A binder for this site on a bacterial Trp operon repressor homolog has a mixed chemical problem to solve. The helices and loops here offer nonpolar side chains, which favor being shielded from water, among charged and polar groups, which need partners if they are covered.

The target sequence is: MEFFMKHTWKLFLDLCLSAKNTDELSKVLDCFLTIEEKNDIADRYLIIKSLLDEKQTQRDIAETLNVSIAKITRGSNALKIIDPKLKSFLEKNMV

The starting binder, a nanobody (VHH), is: EVQLVESGGGVVQPGGSLRLSCVASRIDVEYSIIAWYRQTPGNQRDWLATITGDGRKNYADSVKGRFTVSRDNAKNTVYLQMNSLRPEDTALYYCRDFLGNYWGQGTLVTVSS

The predicted pose of the binder on its target:
Amino acid sequence: MEFFMKHTWKLFLDLCLSAKNTDELSKVLDCFLTIEEKNDIADRYLIIKSLLDEKQTQRDIAETLNVSIAKITRGSNALKIIDPKLKSFLEKNMV
Amino acid sequence: EVQLVESGGGVVQPGGSLRLSCVASRIDVEYSIIAWYRQTPGNQRDWLATITGDGRKNYADSVKGRFTVSRDNAKNTVYLQMNSLRPEDTALYYCRDFLGNYWGQGTLVTVSS
């Protein structure tokens, strides 16, 4: 089970990397994600960005972005355990 | 630096309508999260509505159905259409660039008979 899921997940990642630009990647992802799933990913992006910037309180994020405290807490916990290189990458590349 | 300028406030009777404008400079509202708030004397600012870059809109329960947020990318402007105004809507109204945490100076709305 775990080996099979890791293999298939890698196949998916390789497919994403084969896209030549954002438009192609978007079309690829349209085959795999519902509108709701895309919205969830977009929310997670904004939560992570806001938490990394440290310019807003968690209450402020929840209210203004209309996201649950649970989603914000999950994002905060994820940021506590990531590798410092990944954190630096996110800080540099998220807009 | 980023500047936001609100306009369109004024005095209206209960049941009336106003449209507020938030003109932005040095950011593109198309790629920003712009939100509206209001403040009465002695109180904290209350969140009212948000529009994201992809056009998603969210509203506080107190104004849902009466207020509508919208955007004109060509004019780099976000609007708050306020209908069915009530005396309790009397406040100083602000727009905000959420991620940058920049605020406008506010525009006053007075709803009185």
């Amino acid at each position: 089970m775990e080996f099979f899921m890791k293999h298939t997940w890698k196949l998916f990642l390789d497919l994403c990397l084969s896209a030549k630009n954002t438009d192609e990647l978007s079309k690829v992802l349209d085959c795999f994600l519902t509108i709701e799933e895309k919205n969830d990913i977009a929310d997670r992006y904004l939560i992570i960005k806001s938490l990394l910037d440290e310019k807003q309180t968690q209450r402020d994020i929840a209210e203004t972005l209309n996201v649950s405290i649970a989603k914000i807490t999950r994002g905060s916990n994820a940021l506590k355990i990531i590798d410092p290189k990944l954190k630096s990458f996110l800080e540099k590349n998220m807009v | 630096e980023v500047q936001l300028v609100e306009s369109g406030g004024g005095v209206v009777q209960p049941g009336g309508s106003l449209r507020l404008s938030c003109v932005a400079s040095r950011i593109d509202v198309e790629y920003s999260i712009i939100a509206w708030y209001r403040q009465t004397p002695g109180n904290q600012r209350d969140w009212l509505a948000t529009i994201t870059g992809d056009g998603r809109k969210n509203y506080a329960d107190s104004v849902k159905g009466r207020f509508t947020v919208s955007r004109d990318n060509a004019k780099n402007t976000v609007y708050l259409q306020m209908n069915s105004l009530r005396p309790e809507d009397t406040a100083l109204y602000y727009c905000r660039d959420f991620l940058g945490n920049y605020w406008g100076q506010g525009t006053l709305v007075t709803v009185s008979s």

Every structure and binding verdict here comes from computation, not experiment. Numbering runs sequentially along each chain rather than following an antibody scheme, and all changes are to the binder.

At the start, binder framework residues Y37 and W47 meet target T64, and T50 in CDR2 hydrogen-bonds to its backbone. Binder R56 and R96 form salt bridges with target D43 and D60, while CDR3's F98 lies against target Q56, D60, I61, T64 and L65.

## Step 1: CDR1 and CDR2

In which direction does I33L+T52H push predicted binding? Upward, and this becomes the best design so far.

L33 rests on target L46 and L65, as isoleucine did. H52 grazes target D43, L46 and L65, where threonine had no steady contact. Elsewhere, binder R56 gains contact with target N39, and binder N58 loses its hydrogen bond to target N66. Fuller coverage of the leucines may help, but neither change can be credited alone.

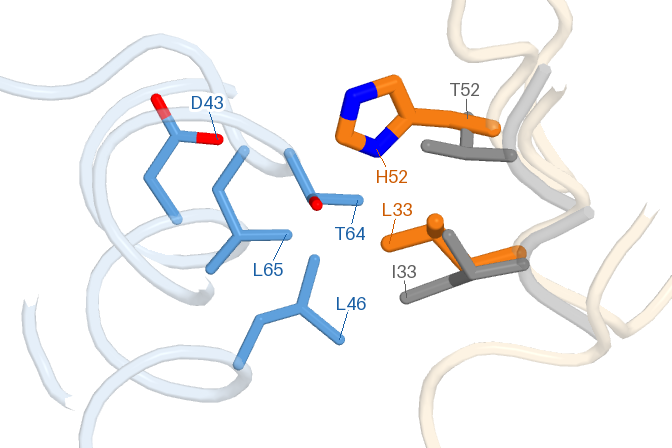
I33L+T52H near target D43, L46, T64 and L65, with old side chains gray, new ones orange and target residues blue. Here and below, any dashes link polar atoms that lie close in one sampled model; the description keeps to bonds found in a majority of the models.

## Step 2: Position 101

Does N101S give tighter, looser or the same predicted binding? About the same, so N101 stays.

In CDR3, asparagine leans on target K55, whereas the shorter serine only brushes K55 and Q56. That contact appears to contribute little.

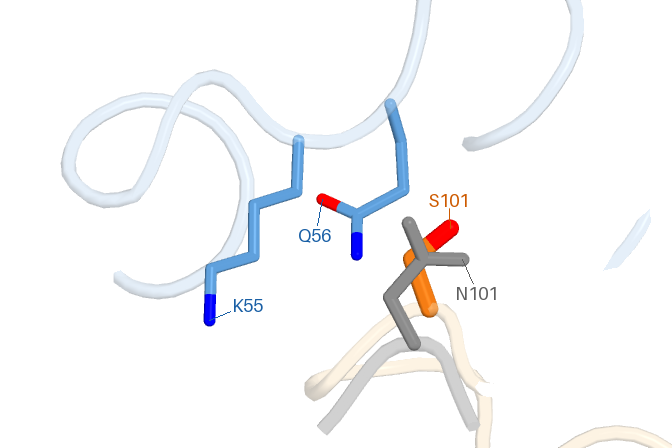
N101S beside target K55 and Q56.

## Step 3: Positions 54 and 98

Is D54N+F98I a gain-of-affinity pair? No, predicted affinity falls sharply, and the pair is dropped.

No reliable bound arrangement emerges. CDR2's D54 only skimmed target N39, while F98 covered a broad patch including target I61 and L65. Replacing that ring with a smaller, branched side chain is the likelier cause, though the changes are not separated.

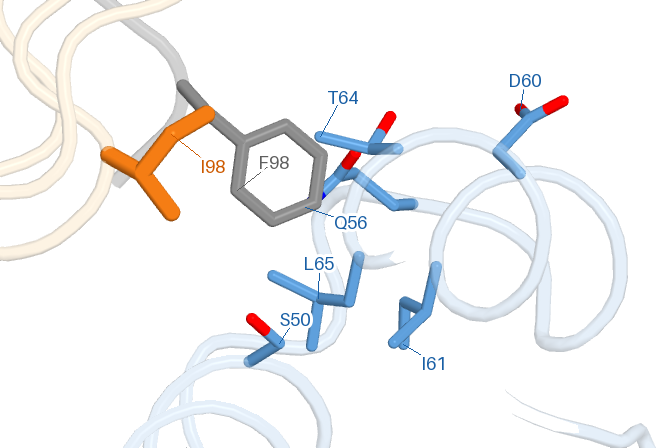
F98I among target S50, Q56, D60, I61, T64 and L65.

## Step 4: Positions 58 and 101

What is the predicted effect of N58P+N101R on binding? Strongly negative, so neither is kept.

The asparagines lay against target N66 and K55 respectively, and the variant cannot be placed with confidence. Proline could distort the CDR2 backbone, and arginine brings positive charge near a lysine. Either might be responsible.

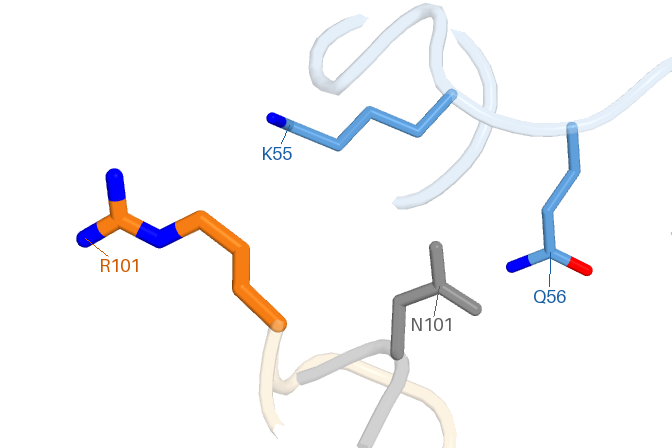
N101R beside target K55 and Q56.

## Step 5: Position 58

How is N58S expected to affect complex formation? Hardly at all, and N58 remains.

Serine touches target N66 just as asparagine does. The amide had already lost its hydrogen bond in step 1, which may be why it is dispensable.

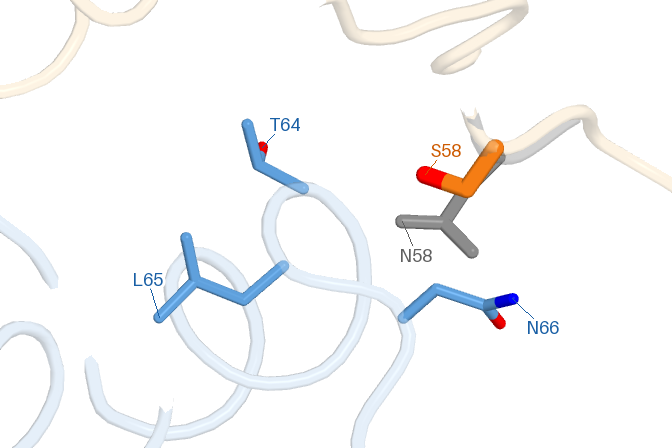
N58S near target T64, L65 and N66.

## Step 6: Position 98

What is the binding verdict on F98W? Favorable: predicted binding is stronger, making this the best design so far.

Tryptophan keeps phenylalanine's contacts with target Q56, I61, T64 and L65, along with the backbone hydrogen bond to Q56. It also reaches target S50 and hydrogen-bonds to D60. A larger ring system carrying an NH donor seems well suited to a nonpolar patch with an acidic rim.

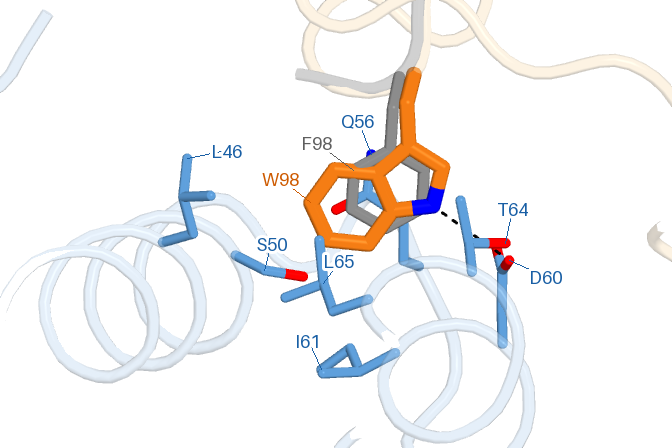
F98W among target L46, S50, Q56, D60, I61, T64 and L65.

## Step 7: Positions 98 and 100

Which way does W98Y+G100D move predicted binding? Steeply downward, so both are discarded.

The model finds no convincing complex. Tyrosine offers less ring surface than W98. G100 scarcely met target K55, but glycine permits backbone shapes that aspartate finds costly, so a disturbed CDR3 is also possible.

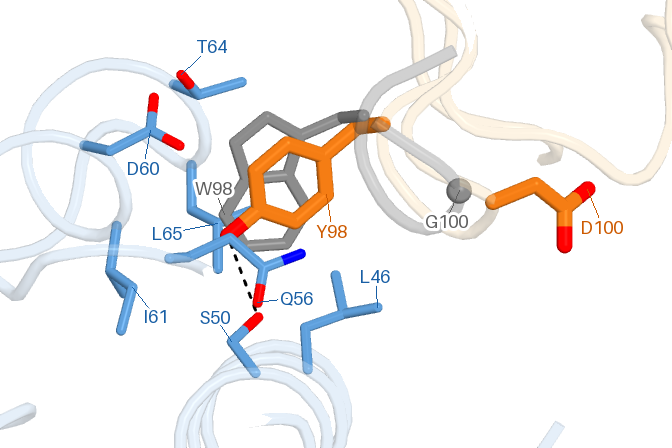
W98Y+G100D with target L46, S50, Q56, D60, I61, T64 and L65.

## Step 8: Position 56

Is modelled binding tighter, looser or the same with R56H? Much looser, and R56 stays.

Arginine lay against target N39 and formed a salt bridge with D43. With histidine, shorter and mostly neutral, the binder has no dependable placement. Because this change comes alone, it suggests that arginine's reach, charge or both matter here.

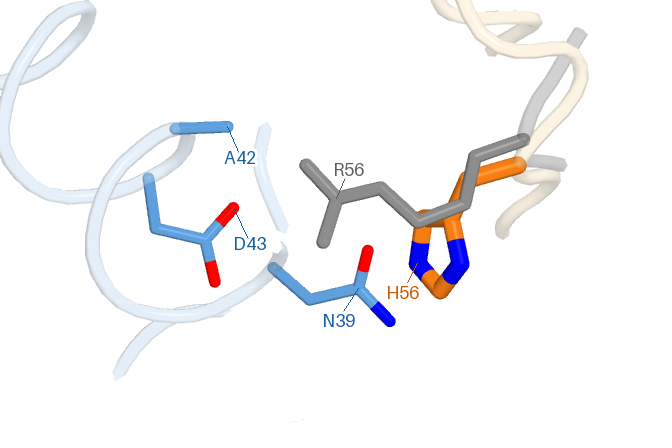
R56H facing target N39, A42 and D43.

## Step 9: Position 99

Is L99D a gain-of-affinity change? No, it greatly reduces predicted affinity and is rejected.

Aspartate forms a salt bridge with target K49, but gives up leucine's contact with target L46 and its backbone hydrogen bond to Q56. Neighboring binder W98 loses its bond to target D60 and trades packing against S50 for a hydrogen bond. The new charge pair apparently cannot repay these losses.

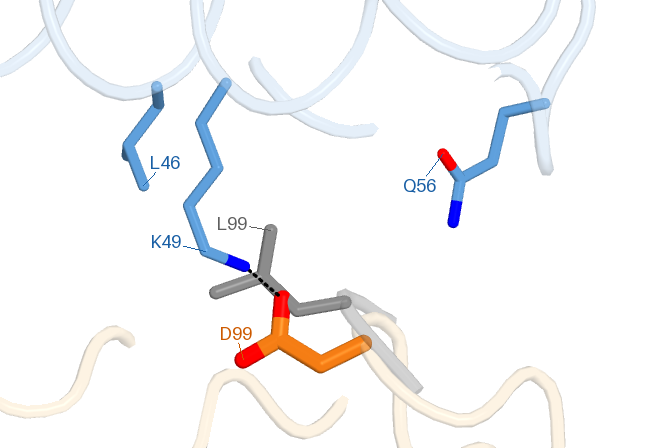
L99D near target L46, K49 and Q56.

## Step 10: Positions 58 and 99

What is the predicted effect of N58L+L99V? Positive, and this is now the best design so far.

L58 keeps the contact with target N66 and adds L65, a natural partner for a nonpolar side chain. V99 lies against target K49 instead of L46, preserving the backbone hydrogen bond to Q56. Lysine's hydrocarbon stem can suit valine, but how the changes share the gain is unknown.

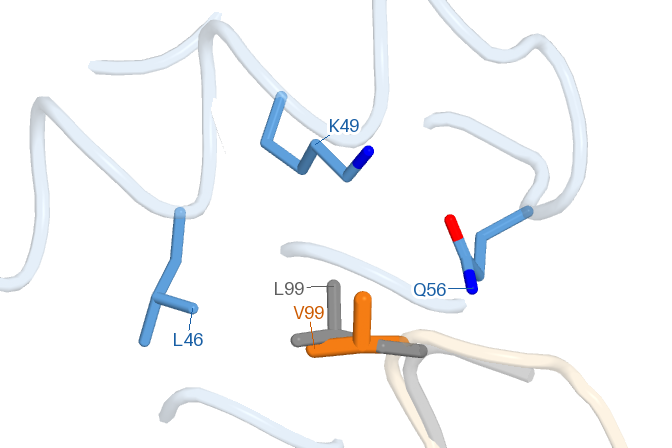
L99V near target L46, K49 and Q56.

## Step 11: Positions 58 and 101

What does L58W+N101T do to complex formation? It is predicted to be strongly disfavored, so the pair is set aside.

No trustworthy binding geometry results. L58 fitted against target L65 and N66, where tryptophan may be too bulky. N101 by now also hydrogen-bonds to the backbone of target K55, which threonine may not manage. Since serine was tolerated at 101, crowding at 58 is the more plausible explanation.

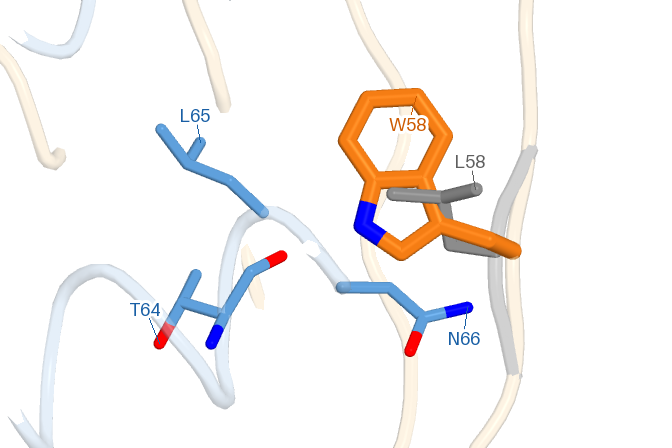
L58W near target T64, L65 and N66, with the variant overlaid on the earlier design's pose.

## Step 12: Positions 98 and 99

What is the verdict on W98Y+V99L? Unfavorable: predicted binding is weaker, and W98 and V99 stay.

Tyrosine hydrogen-bonds to target S50 and still meets Q56, T64 and L65, but loses I61 and the bond to D60. L99 moves from target K49 to L46 and lacks the backbone bond to Q56, while binder L33 also settles against L46. These gains seem insufficient to offset the losses. The complex remains well defined, hinting that G100D contributed in step 7.

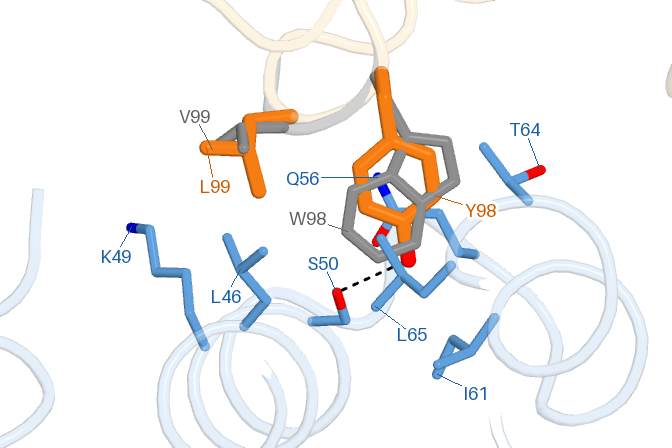
W98Y+V99L among target L46, K49, S50, Q56, I61, T64 and L65.

## Step 13: Positions 98 and 99

Where does W98L+V99L send predicted binding? Far downward, and neither is carried forward.

This time the binder finds no credible position. The variant differs from that of step 12 only in having leucine rather than tyrosine at 98. Being nonpolar is apparently not enough there, and the patch around target T64 and L65 seems to call for a broad aromatic ring.

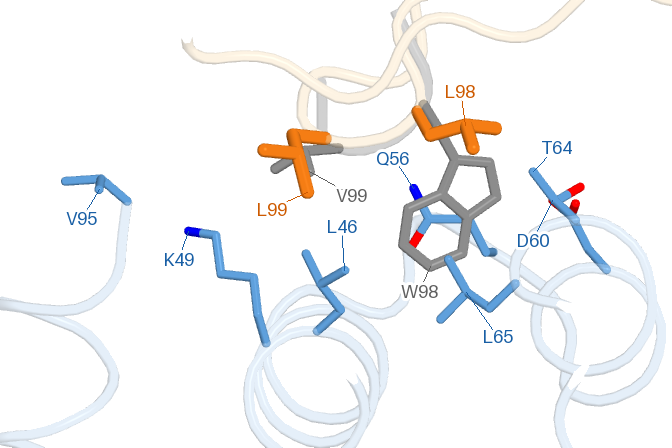
W98L+V99L overlaid on the earlier design's pose, near target L46, K49, Q56, D60, T64 and L65.

## Step 14: Positions 54 and 101

Tighter, looser or the same: what is predicted for D54E+N101S? About the same, leaving the best design so far unchanged.

E54 just reaches target N39, where aspartate had no lasting contact. S101 gives up the hydrogen bond to target K55's backbone and only skims K55 and Q56. Together with step 2, this suggests that both positions are peripheral.

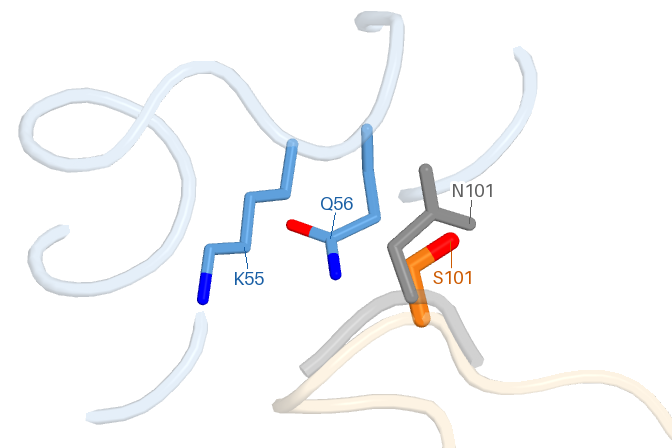
N101S alongside target K55 and Q56.

## Step 15: Positions 96 and 99

Does R96N+V99D gain affinity? No, predicted affinity drops heavily, and both are abandoned.

The complex cannot be modelled with confidence. Asparagine cannot reproduce R96's salt bridge with target D60, and aspartate replaces the valine that rested on target K49. Aspartate at 99 already fared badly in step 9, so the cost of losing R96 is unresolved.

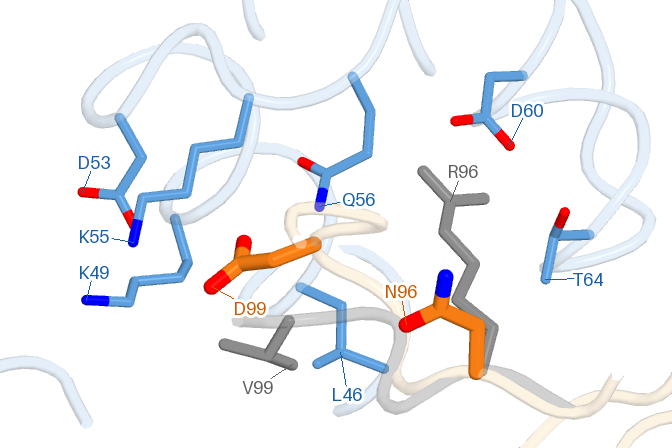
R96N+V99D overlaid on the earlier design's pose, near target L46, K49, D53, K55, Q56, D60 and T64.

## Step 16: Positions 33 and 56

What effect is L33I+R56Y expected to have on binding? A very negative one, so neither is retained.

Again no reliable complex emerges. L33 only lightly touched target L46, T64 and L65, and isoleucine served there in the starting design. Tyrosine cannot supply R56's salt bridge with target D43, making it the likelier cause, in keeping with step 8.

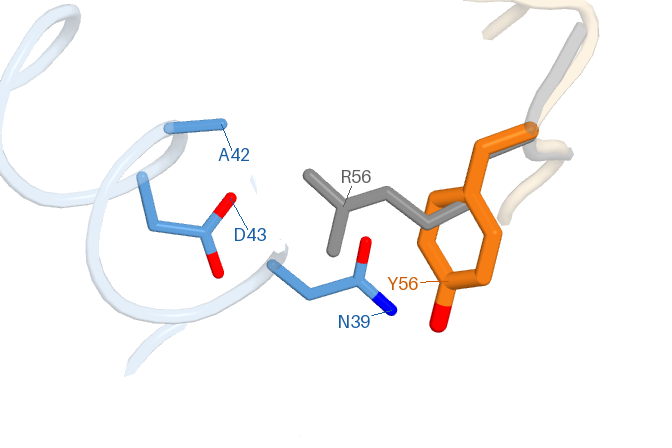
R56Y overlaid on the earlier design's pose, facing target N39, A42 and D43.

## What this target wants

The best design overall comes from step 10 and carries I33L+T52H+N58L+F98W+L99V. It is predicted to bind far better than the start, with moderate confidence in the modelled interface.

Its sequence is: EVQLVESGGGVVQPGGSLRLSCVASRIDVEYSLIAWYRQTPGNQRDWLATIHGDGRKLYADSVKGRFTVSRDNAKNTVYLQMNSLRPEDTALYYCRDWVGNYWGQGTLVTVSS

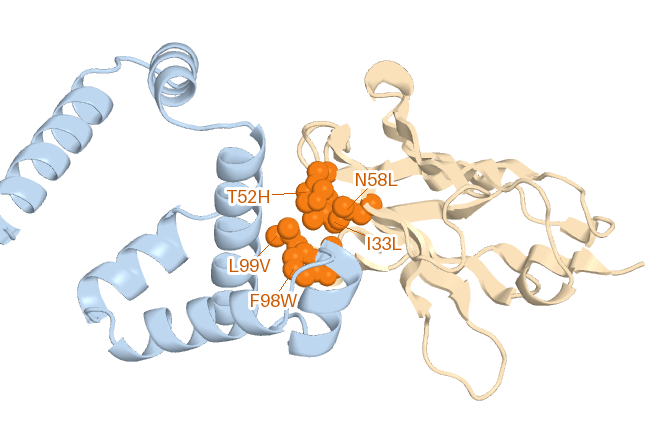
The whole final complex, with the target pale blue, the binder pale orange and side chains that differ from the start as orange spheres.

The predictions favor a large aromatic at binder position 98, preferably tryptophan, which covers target I61, T64 and L65 while hydrogen-bonding to D60. They also favor arginine at 56, opposite target D43. R96 pairs with target D60 and is sensible to keep, though it is never changed alone. The same caution applies to Y37, W47 and T50, which remain untested around target T64.

Modest nonpolar side chains appear to suit the flanks: leucine at 58 against target L65, and valine at 99 against target K49, with its backbone bond to Q56 intact. Positions 54 and 101 tolerate glutamate and serine, respectively.

The predictions argue against removing the ring at 98, replacing R56, or putting aspartate at 99, even with a lysine available to pair with it. Proline or tryptophan at 58, aspartate at 100, and arginine or threonine at 101 also warrant caution, though each appears only alongside another change.